# Fitting a helical minibinder to a bacterial PIN domain protein

This site on a bacterial PIN domain protein is a mostly helical surface where greasy and aromatic side chains lie among charged ones. A binder has to shield the nonpolar groups from water without leaving a buried charge unpaired. All structures and outcomes here are computed, and none has been confirmed by experiment.

Target sequence: MVLVDSSVWIGYFRGEKKAKHLDHLIETNTACVNDLILAELLPSIAHKNEPDLRELLLVVQRIPLVIRWDHIISMQTANLKNGINKVGIPDLIIMQNAQEHSVPLFTLDRHFALMSKIHGITLYEV

Starting binder, 63 residues: SEALRRARFAVRFRYLARRHFLKERREAAREAGDEEEEEEVEEEMEEAEEEYERRMRELDALQ

This is the structural model for those sequences.
């Protein structure tokens, strides 16, 4: 399974080339989301009155999200020591969730490339 | 079969995702008064729907 963050879903909705590989993950049922990612995506879909798209997104596999706040604090502390600044708490939660489930993370956000080396997460490579 | 159900799901997902994006472009074109962009978006919406129908017919033929 591959955890697909909001940047990829949004790029996919916009037709961005970098997100095209999501087609394969959807077809093979290997894409997953969590409740944080859904909370980021569903309000816009509801606002634009796309109930069919909403229903399909809710069918995507969902991995449990448990926030380990001490791990979040440790990750941000390590980021600052390594000169990685301005990483939001939601991104840390996504990274910790991917680590806990041992799944690759598919993302278009450059912060994850920097953090993957420090925190030892696997990024989904095209 | 399960493989065909997954393929139909993916085709439908891709179409609805493109349509959502095109609706956003159309709204932006209307707010800007850009009639050329609005016409282009309407053409892309027709093309997306035709491709969706074609892909679904191809999957139906595999049944």
């Amino acid at each position: 399974m591959v955890l697909v963050d909001s940047s990829v879903w949004i790029g996919y909705f916009r037709g961005e080339k970098k997100a095209k590989h999501l087609d394969h993950l959807i077809e093979t049922n290997t894409a997953c989301v969590n409740d944080l990612i859904l909370a980021e995506l569903l309000p816009s879909i509801a606002h634009k009155n796309e109930p069919d798209l909403r229903e399909l997104l809710l069918v995507v596999q969902r991995i449990p999200l448990v926030i380990r706040w001490d791990h979040i604090i440790s990750m941000q502390t390590a980021n600052l020591k390594n000169g990685i600044n301005k990483v939001g708490i939601p991104d840390l939660i996504i990274m910790q969730n991917a680590q806990e489930h041992s799944v690759p993370l598919f993302t278009l956000d450059r912060h994850f490339a920097l953090m993957s080396k420090i925190h030892g997460i696997t990024l989904y490579e095209v | 079969s399960e493989a065909l159900r997954r393929a139909r799901f993916a085709v439908r997902f891709r179409y609805l995702a493109r349509r959502h994006f095109l609706k956003e472009r159309r709204e932006a074109a209307r707010e800007a008064g850009d009639e050329e962009e609005e016409e282009e978006v309407e053409e892309e919406m027709e093309e997306a729907e035709e491709e969706y129908e074609r892909r679904m017919r191809e999957l139906d033929a595999l049944q």

The binder meets the target through its first helix. Each step mutates the best design so far and is compared with it.

## 1. Phe9→Met/Arg14→Trp

Binder Phe9 rests on target Ile26, Leu56 and Val59, while binder Arg14 forms a salt bridge with target Asp23. Consider Phe9→Met/Arg14→Trp, which tends to worsen predicted binding. Both new side chains only graze the target. Losing either the ring's packing or the charge pair could explain the decline.

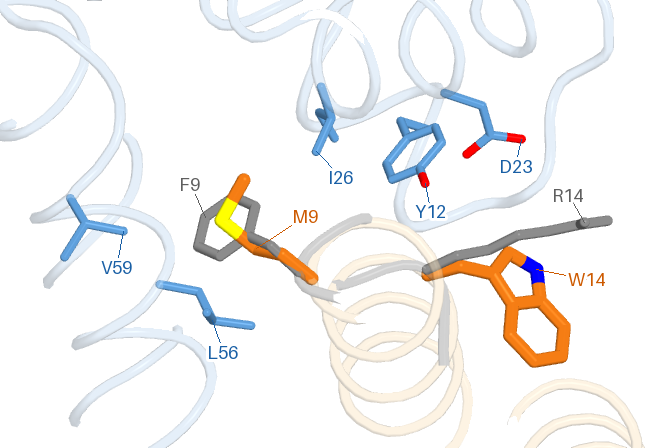
Phe9→Met/Arg14→Trp near target Tyr12, Asp23, Ile26, Leu56 and Val59, with old side chains gray, new ones orange and target residues blue. These views use one predicted model apiece and draw its polar contacts as dashes; some don't hold up in repeat predictions, and the text doesn't count them.

## 2. Ala10→Gly/Phe13→Pro

Binder Ala10 touches target Glu27, and binder Phe13 sits among target Trp9, Tyr12, Ile26, Leu53, Leu56 and Leu57. If Ala10→Gly/Phe13→Pro goes ahead, the starting design is expected to remain the better binder. The pose changes, with Gly10 making little contact and Pro13 reaching only target Val59. Both substitutions remove nonpolar surface and probably weaken the helix.

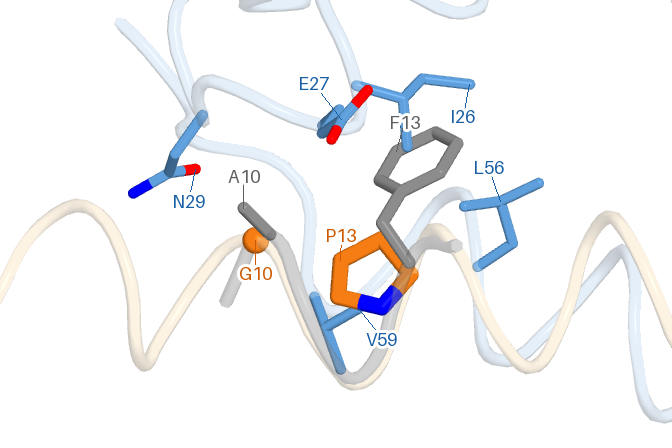
Phe13→Pro/Ala10→Gly near target Ile26, Glu27, Asn29, Leu56 and Val59, with the old binder laid onto the new pose.

## 3. Arg6→Lys

Binder Arg6 hydrogen-bonds to target Asn29 and the backbone of target Ile26. When you put Arg6→Lys into the binder, predicted affinity falls. Lys6 finds no lasting contact, although binder Arg14 gains a salt bridge with target Glu27. The charge is unchanged, so arginine's reach and branched hydrogen-bonding tip are likely what matter.

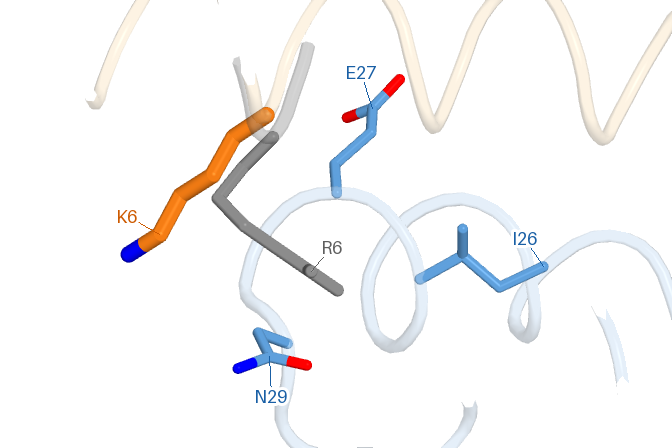
Arg6→Lys beside target Ile26, Glu27 and Asn29.

## 4. Ala10→Leu/Phe21→Leu

Binder Ala10 lies against target Glu27, and binder Phe21 against target Phe13 and Arg14. The Ala10→Leu/Phe21→Leu variant's modelled binding underperforms the starting design. Leu10 adds contact with target Ile26, Leu21 trades target Phe13 for Gly15, and binder Phe13 loses target Leu57. Extra bulk at position 10 may shift the helix, or position 21 may need its ring.

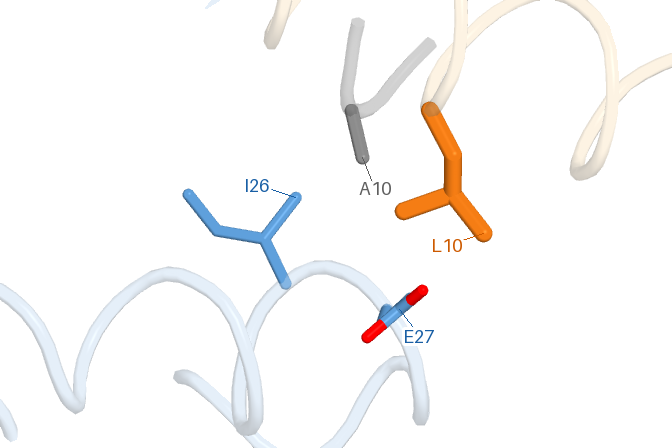
Ala10→Leu beside target Ile26 and Glu27.

## 5. Phe9→Leu/Arg19→Met

Binder Phe9 covers target Ile26, Leu56 and Val59, and binder Arg19 pairs with target Glu50. Consider Phe9→Leu/Arg19→Met, which is predicted to weaken binding. The variant cannot be placed reliably on the target, so its contacts offer no explanation. Both unfavorable steps at position 9 remove the ring, though neither does so alone.

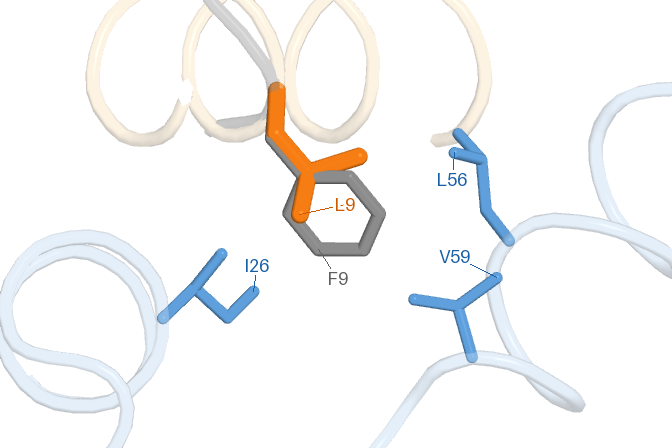
Phe9→Leu with target Ile26, Leu56 and Val59.

## 6. Ala17→Gly/Glu24→Thr

Binder Ala17 packs against target Tyr12 and Phe13, and binder Glu24 against target Lys48. If Ala17→Gly/Glu24→Thr goes ahead, the starting design is predicted to be outperformed by a wide margin. Both mutations carry forward.

The new residues hardly touch the target, but their neighbors adjust. Binder His20 gains a hydrogen bond to target Ser44, binder Phe13 exchanges target Tyr12 for Val60, and binder Arg12 loses its salt bridge with target Asp52. Smaller side chains may let the helix seat better, though neither mutation can be credited separately.

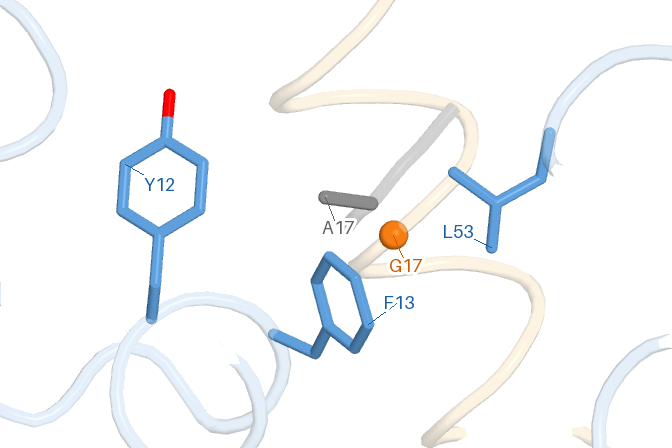
Ala17→Gly near target Tyr12, Phe13 and Leu53.

## 7. Phe13→Tyr/Arg18→Ala

Binder Phe13 occupies the nonpolar pocket around target Trp9, and binder Arg18 hydrogen-bonds to the backbone of target Arg14. When you put Phe13→Tyr/Arg18→Ala into the binder, predicted affinity falls sharply. Tyr13 bonds to the backbone of target Leu56 but gives up Leu53 and Val60. Ala18 makes only glancing contact, and binder Phe9 lifts off its patch. Accommodating the hydroxyl may displace the helix, while the shortening at position 18 could also contribute.

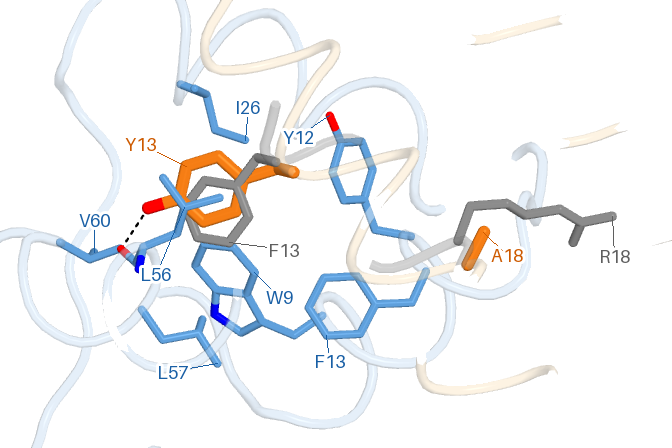
Phe13→Tyr/Arg18→Ala among target Trp9, Tyr12, Phe13, Ile26, Leu56, Leu57 and Val60.

## 8. Arg19→His

Binder Arg19 forms a salt bridge with target Glu50. The Arg19→His variant's predicted binding falls short of the best design so far. His19 scarcely reaches Glu50, and binder Lys23 loses a hydrogen bond to the backbone of target Asn49. Histidine is shorter and mostly neutral, but these changes do not establish the cause.

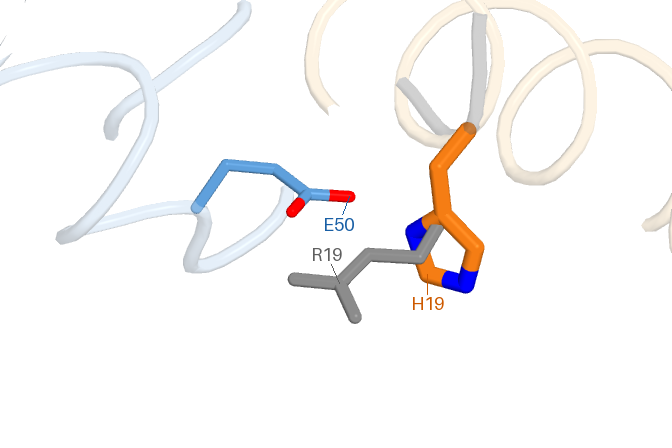
Arg19→His beside target Glu50.

## 9. Arg14→Tyr/Arg18→Gly

Binder Arg14 lies on target Tyr12 and pairs with Asp23, while binder Arg18 bonds to the backbone of target Arg14. Consider Arg14→Tyr/Arg18→Gly, which greatly worsens computed binding. Tyr14 keeps the Tyr12 contact without the salt bridge, Gly18 only brushes target Phe13, and binder Lys23 loses its bonds to the target backbone. The lost charge pair and a second glycine beside binder Gly17, which could loosen the helix, are both plausible causes.

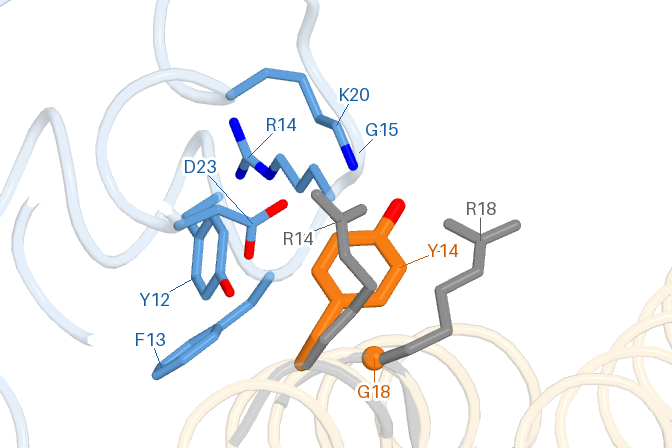
Arg14→Tyr/Arg18→Gly near target Tyr12, Phe13, Arg14, Gly15, Lys20 and Asp23.

## 10. Arg12→Phe

Binder Arg12 currently leans on target Leu56. If Arg12→Phe goes ahead, the best design so far is expected to be roughly matched, and it stays in place. Phe12 also touches Leu56, while binder Phe9 loses target Val59 and binder Leu16 loses Leu56. The ring may simply gain as much packing as its neighbors give up.

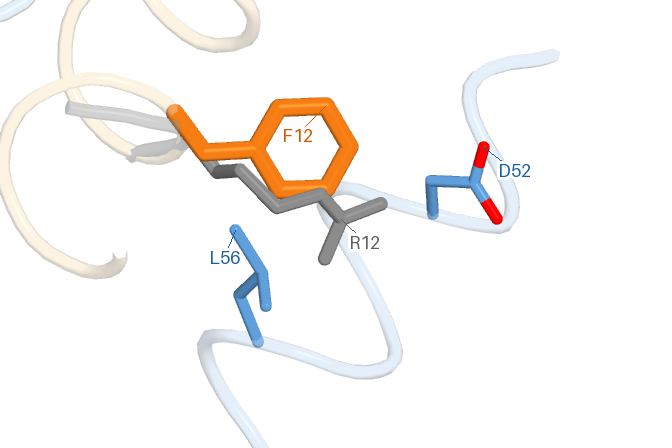
Arg12→Phe near target Asp52 and Leu56.

## 11. Phe13→Leu/Phe21→Tyr

Binder Phe13 contacts target Trp9, Ile26, Leu53, Leu56, Leu57 and Val60, and binder Phe21 contacts target Phe13 and Arg14. When you put Phe13→Leu/Phe21→Tyr into the binder, predicted affinity rises. Both mutations carry forward.

Leu13 keeps target Trp9, Ile26, Leu56 and Leu57, and Tyr21 keeps both partners of the old ring. The contacts show no clear source of the gain. Leucine may fit the pocket more easily, or tyrosine may better suit the polar edge by target Arg14.

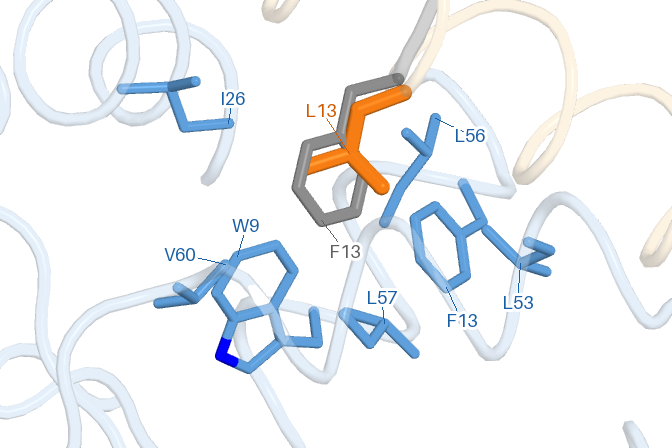
Phe13→Leu with target Trp9, Phe13, Ile26, Leu53, Leu56, Leu57 and Val60.

## 12. Arg19→Glu

Binder Arg19 still pairs with target Glu50. The Arg19→Glu variant's modelled binding parallels the best design so far, and the mutation is not kept. Glu19 has no persistent contact, and binder Lys23 also loses its salt bridge with Glu50, while binder His20 gains a hydrogen bond to it. Tolerance of a reversed charge suggests that the Arg19 salt bridge is dispensable, so its loss alone is unlikely to explain step 8.

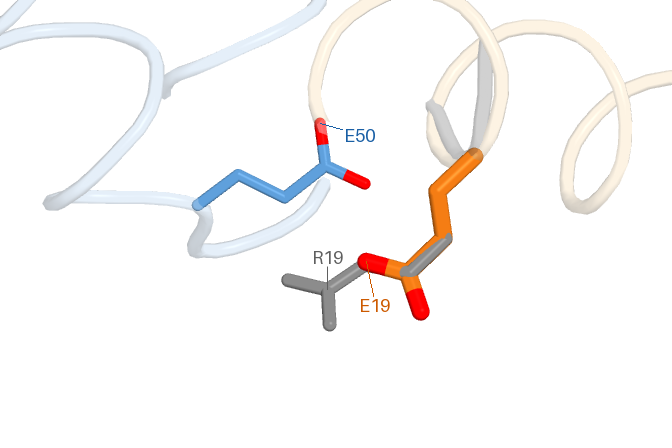
Arg19→Glu beside target Glu50.

## 13. Leu13→Arg

Binder Leu13 nestles among target Trp9, Ile26, Leu56 and Leu57. Consider Leu13→Arg, which is predicted to weaken binding severely. No dependable pose emerges. The likely reason is the cost of placing a charge in a greasy pocket with no acidic partner.

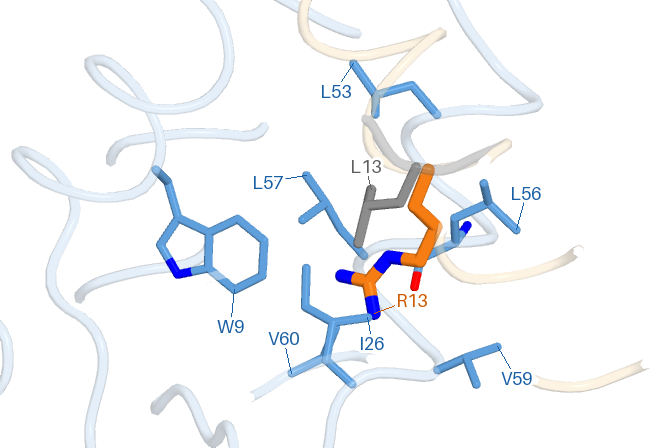
Leu13→Arg near target Trp9, Ile26, Leu53, Leu56, Leu57, Val59 and Val60, with the variant laid onto the earlier design's pose.

## 14. His20→Trp

Binder His20 hydrogen-bonds to target Ser44 and touches Ile45, Lys48, Glu50 and Leu53. If His20→Trp goes ahead, the best design so far is predicted to be outperformed. The mutation carries forward.

Trp20 leaves target Glu50, reaches target Phe13, and hydrogen-bonds to both the side chain and backbone of Ser44. Binder Lys23 also regains its bond to the backbone of target Lys48. The indole probably suits this recess because it covers more nonpolar surface while still offering an NH donor.

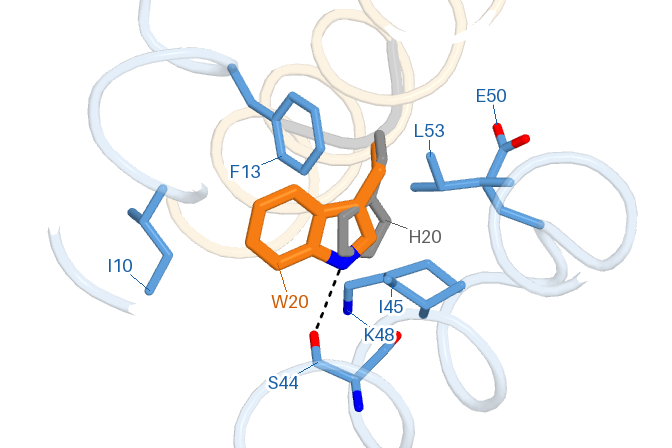
His20→Trp among target Ile10, Phe13, Ser44, Ile45, Lys48, Glu50 and Leu53.

## 15. Phe9→Pro/Arg12→Lys

Binder Phe9 spans target Ile26, Leu56 and Val59, while binder Arg12 touches Leu56 and again pairs with Asp52. When you put Phe9→Pro/Arg12→Lys into the binder, computed affinity falls. Pro9 only skims Leu56, Lys12 keeps Leu56 without the salt bridge, and binder Arg6 loses its hydrogen bonds. Position 12 tolerates phenylalanine in step 10, so proline, which removes the aromatic ring and can distort a helix, is the likelier cause.

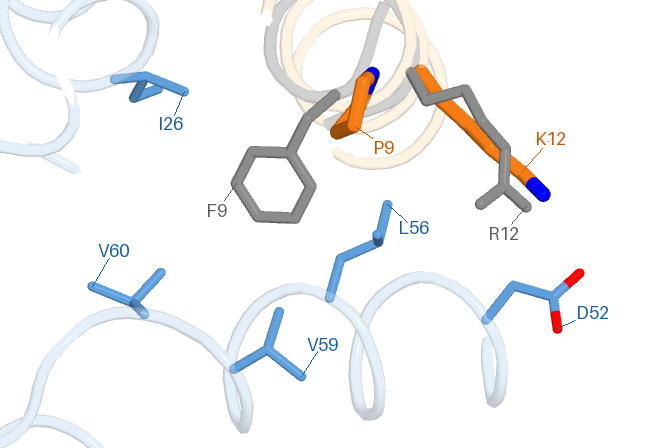
Phe9→Pro/Arg12→Lys near target Ile26, Asp52, Leu56, Val59 and Val60.

## 16. Arg14→Lys/Arg18→Ile

Binder Arg14 contacts target Tyr12 and Asp23, and binder Arg18 bonds to the backbone of target Arg14. The Arg14→Lys/Arg18→Ile variant's predicted binding is level with the best design so far, which is retained. Lys14 preserves the packing and the salt bridge, and Ile18 settles against target Phe13. A positive charge seems sufficient at position 14, and nonpolar contact may replace the hydrogen bond at 18.

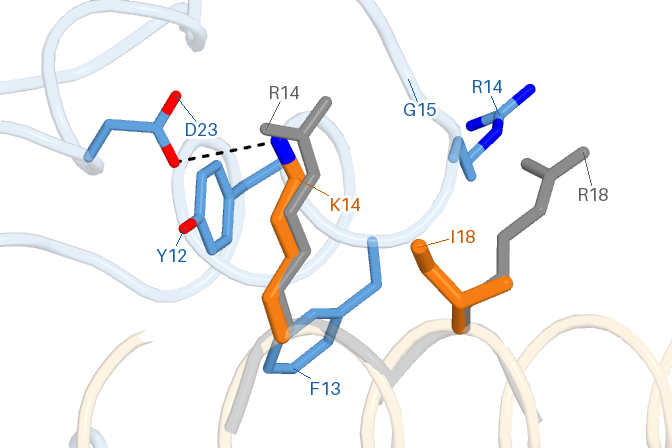
Arg14→Lys/Arg18→Ile near target Tyr12, Phe13, Arg14, Gly15 and Asp23.

## 17. Arg14→Lys/Arg19→Asn

Binder Arg14 and Arg19 pair with target Asp23 and Glu50, respectively. Consider Arg14→Lys/Arg19→Asn, which tends to leave predicted binding alone and is not kept. Lys14 again holds Asp23, while Asn19 finds no stable partner. Binder Trp20 loses some contact with target Ser44 but picks up Glu50. This supports the inference that position 19 needs no salt bridge.

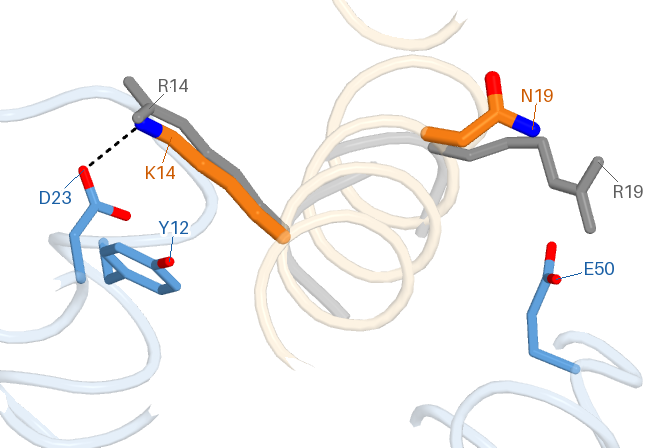
Arg14→Lys/Arg19→Asn near target Tyr12, Asp23 and Glu50.

## 18. Glu27→Asp

Binder Glu27 forms a salt bridge with target Lys48. If Glu27→Asp goes ahead, the best design so far is expected to be matched, so it stands. Asp27 keeps the salt bridge, although binder Lys23 no longer packs against Lys48. The flexible target lysine can probably reach either acid.

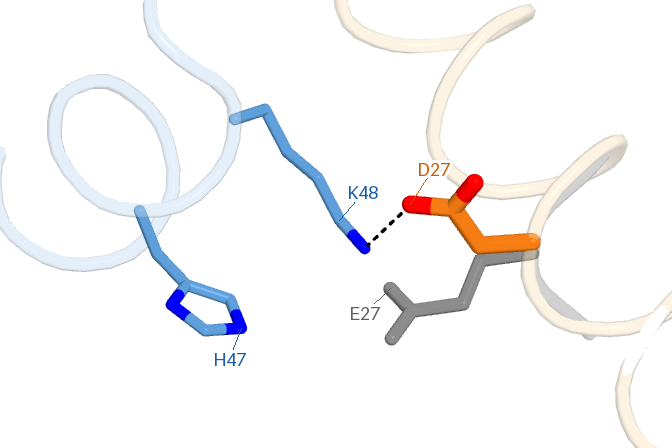
Glu27→Asp near target His47 and Lys48.

## 19. Leu16→His

Binder Leu16 lies across target Asp52, Leu53 and Leu56. When you put Leu16→His into the binder, predicted affinity holds, and the mutation is not kept. His16 touches the same residues. This spot borders both an acid and leucines, which may explain why a polar ring serves about as well as leucine.

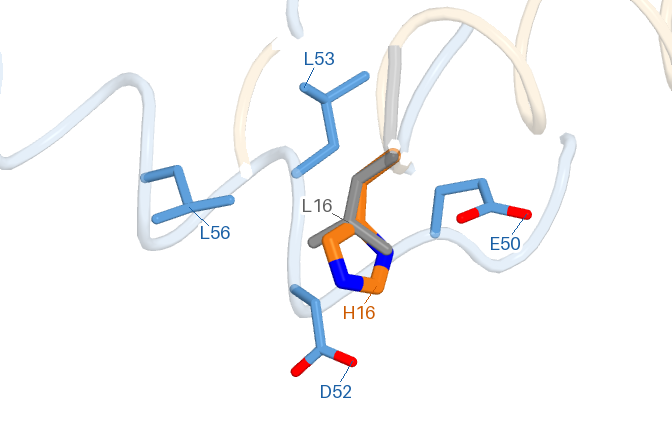
Leu16→His near target Glu50, Asp52, Leu53 and Leu56.

## What this target wants from a binder

The best design overall comes from step 14 and carries Phe13→Leu/Ala17→Gly/His20→Trp/Phe21→Tyr/Glu24→Thr. It is predicted to bind far better than the start, with a confidently modelled interface.

Final binder: SEALRRARFAVRLRYLGRRWYLKTRREAAREAGDEEEEEEVEEEMEEAEEEYERRMRELDALQ

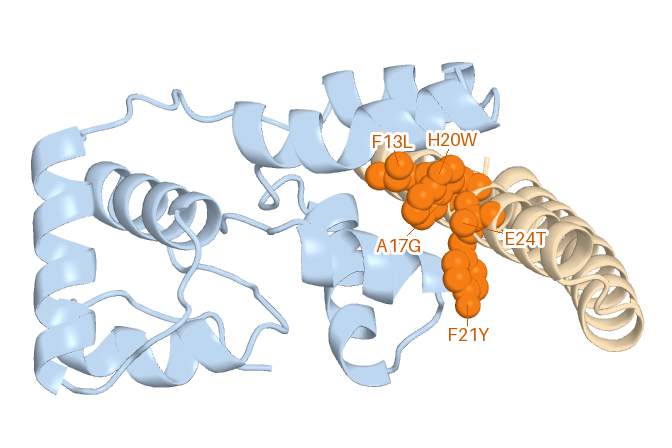
The final complex, with the target pale blue, the binder pale orange and side chains that differ from the start as orange spheres.

The predictions favor a helix anchored by hydrophobic side chains. Binder position 13 suits leucine or phenylalanine in the pocket of target Trp9, Ile26, Leu56 and Leu57, and position 20 suits tryptophan between target Phe13 and Ser44. Phenylalanine at 9 and an aromatic ring at 21 also appear useful, and glycine at 17 with threonine at 24 gives the largest predicted gain, although all of this evidence comes from paired mutations.

Around that core, the predictions favor arginine at binder position 6 for target Asn29 and the Ile26 backbone, and arginine or lysine at 14 for target Asp23. Either acid serves at 27, opposite target Lys48. Positions 12, 16, 18 and 19 allow some variety, although histidine at 19 is disfavored.

The clearest thing to avoid is arginine in the pocket at binder position 13. Variants with proline at 9 or 13, tyrosine at 13, an aromatic at 14, or alanine or glycine at 18 are also predicted to bind worse, though each carries a second mutation that may share the blame.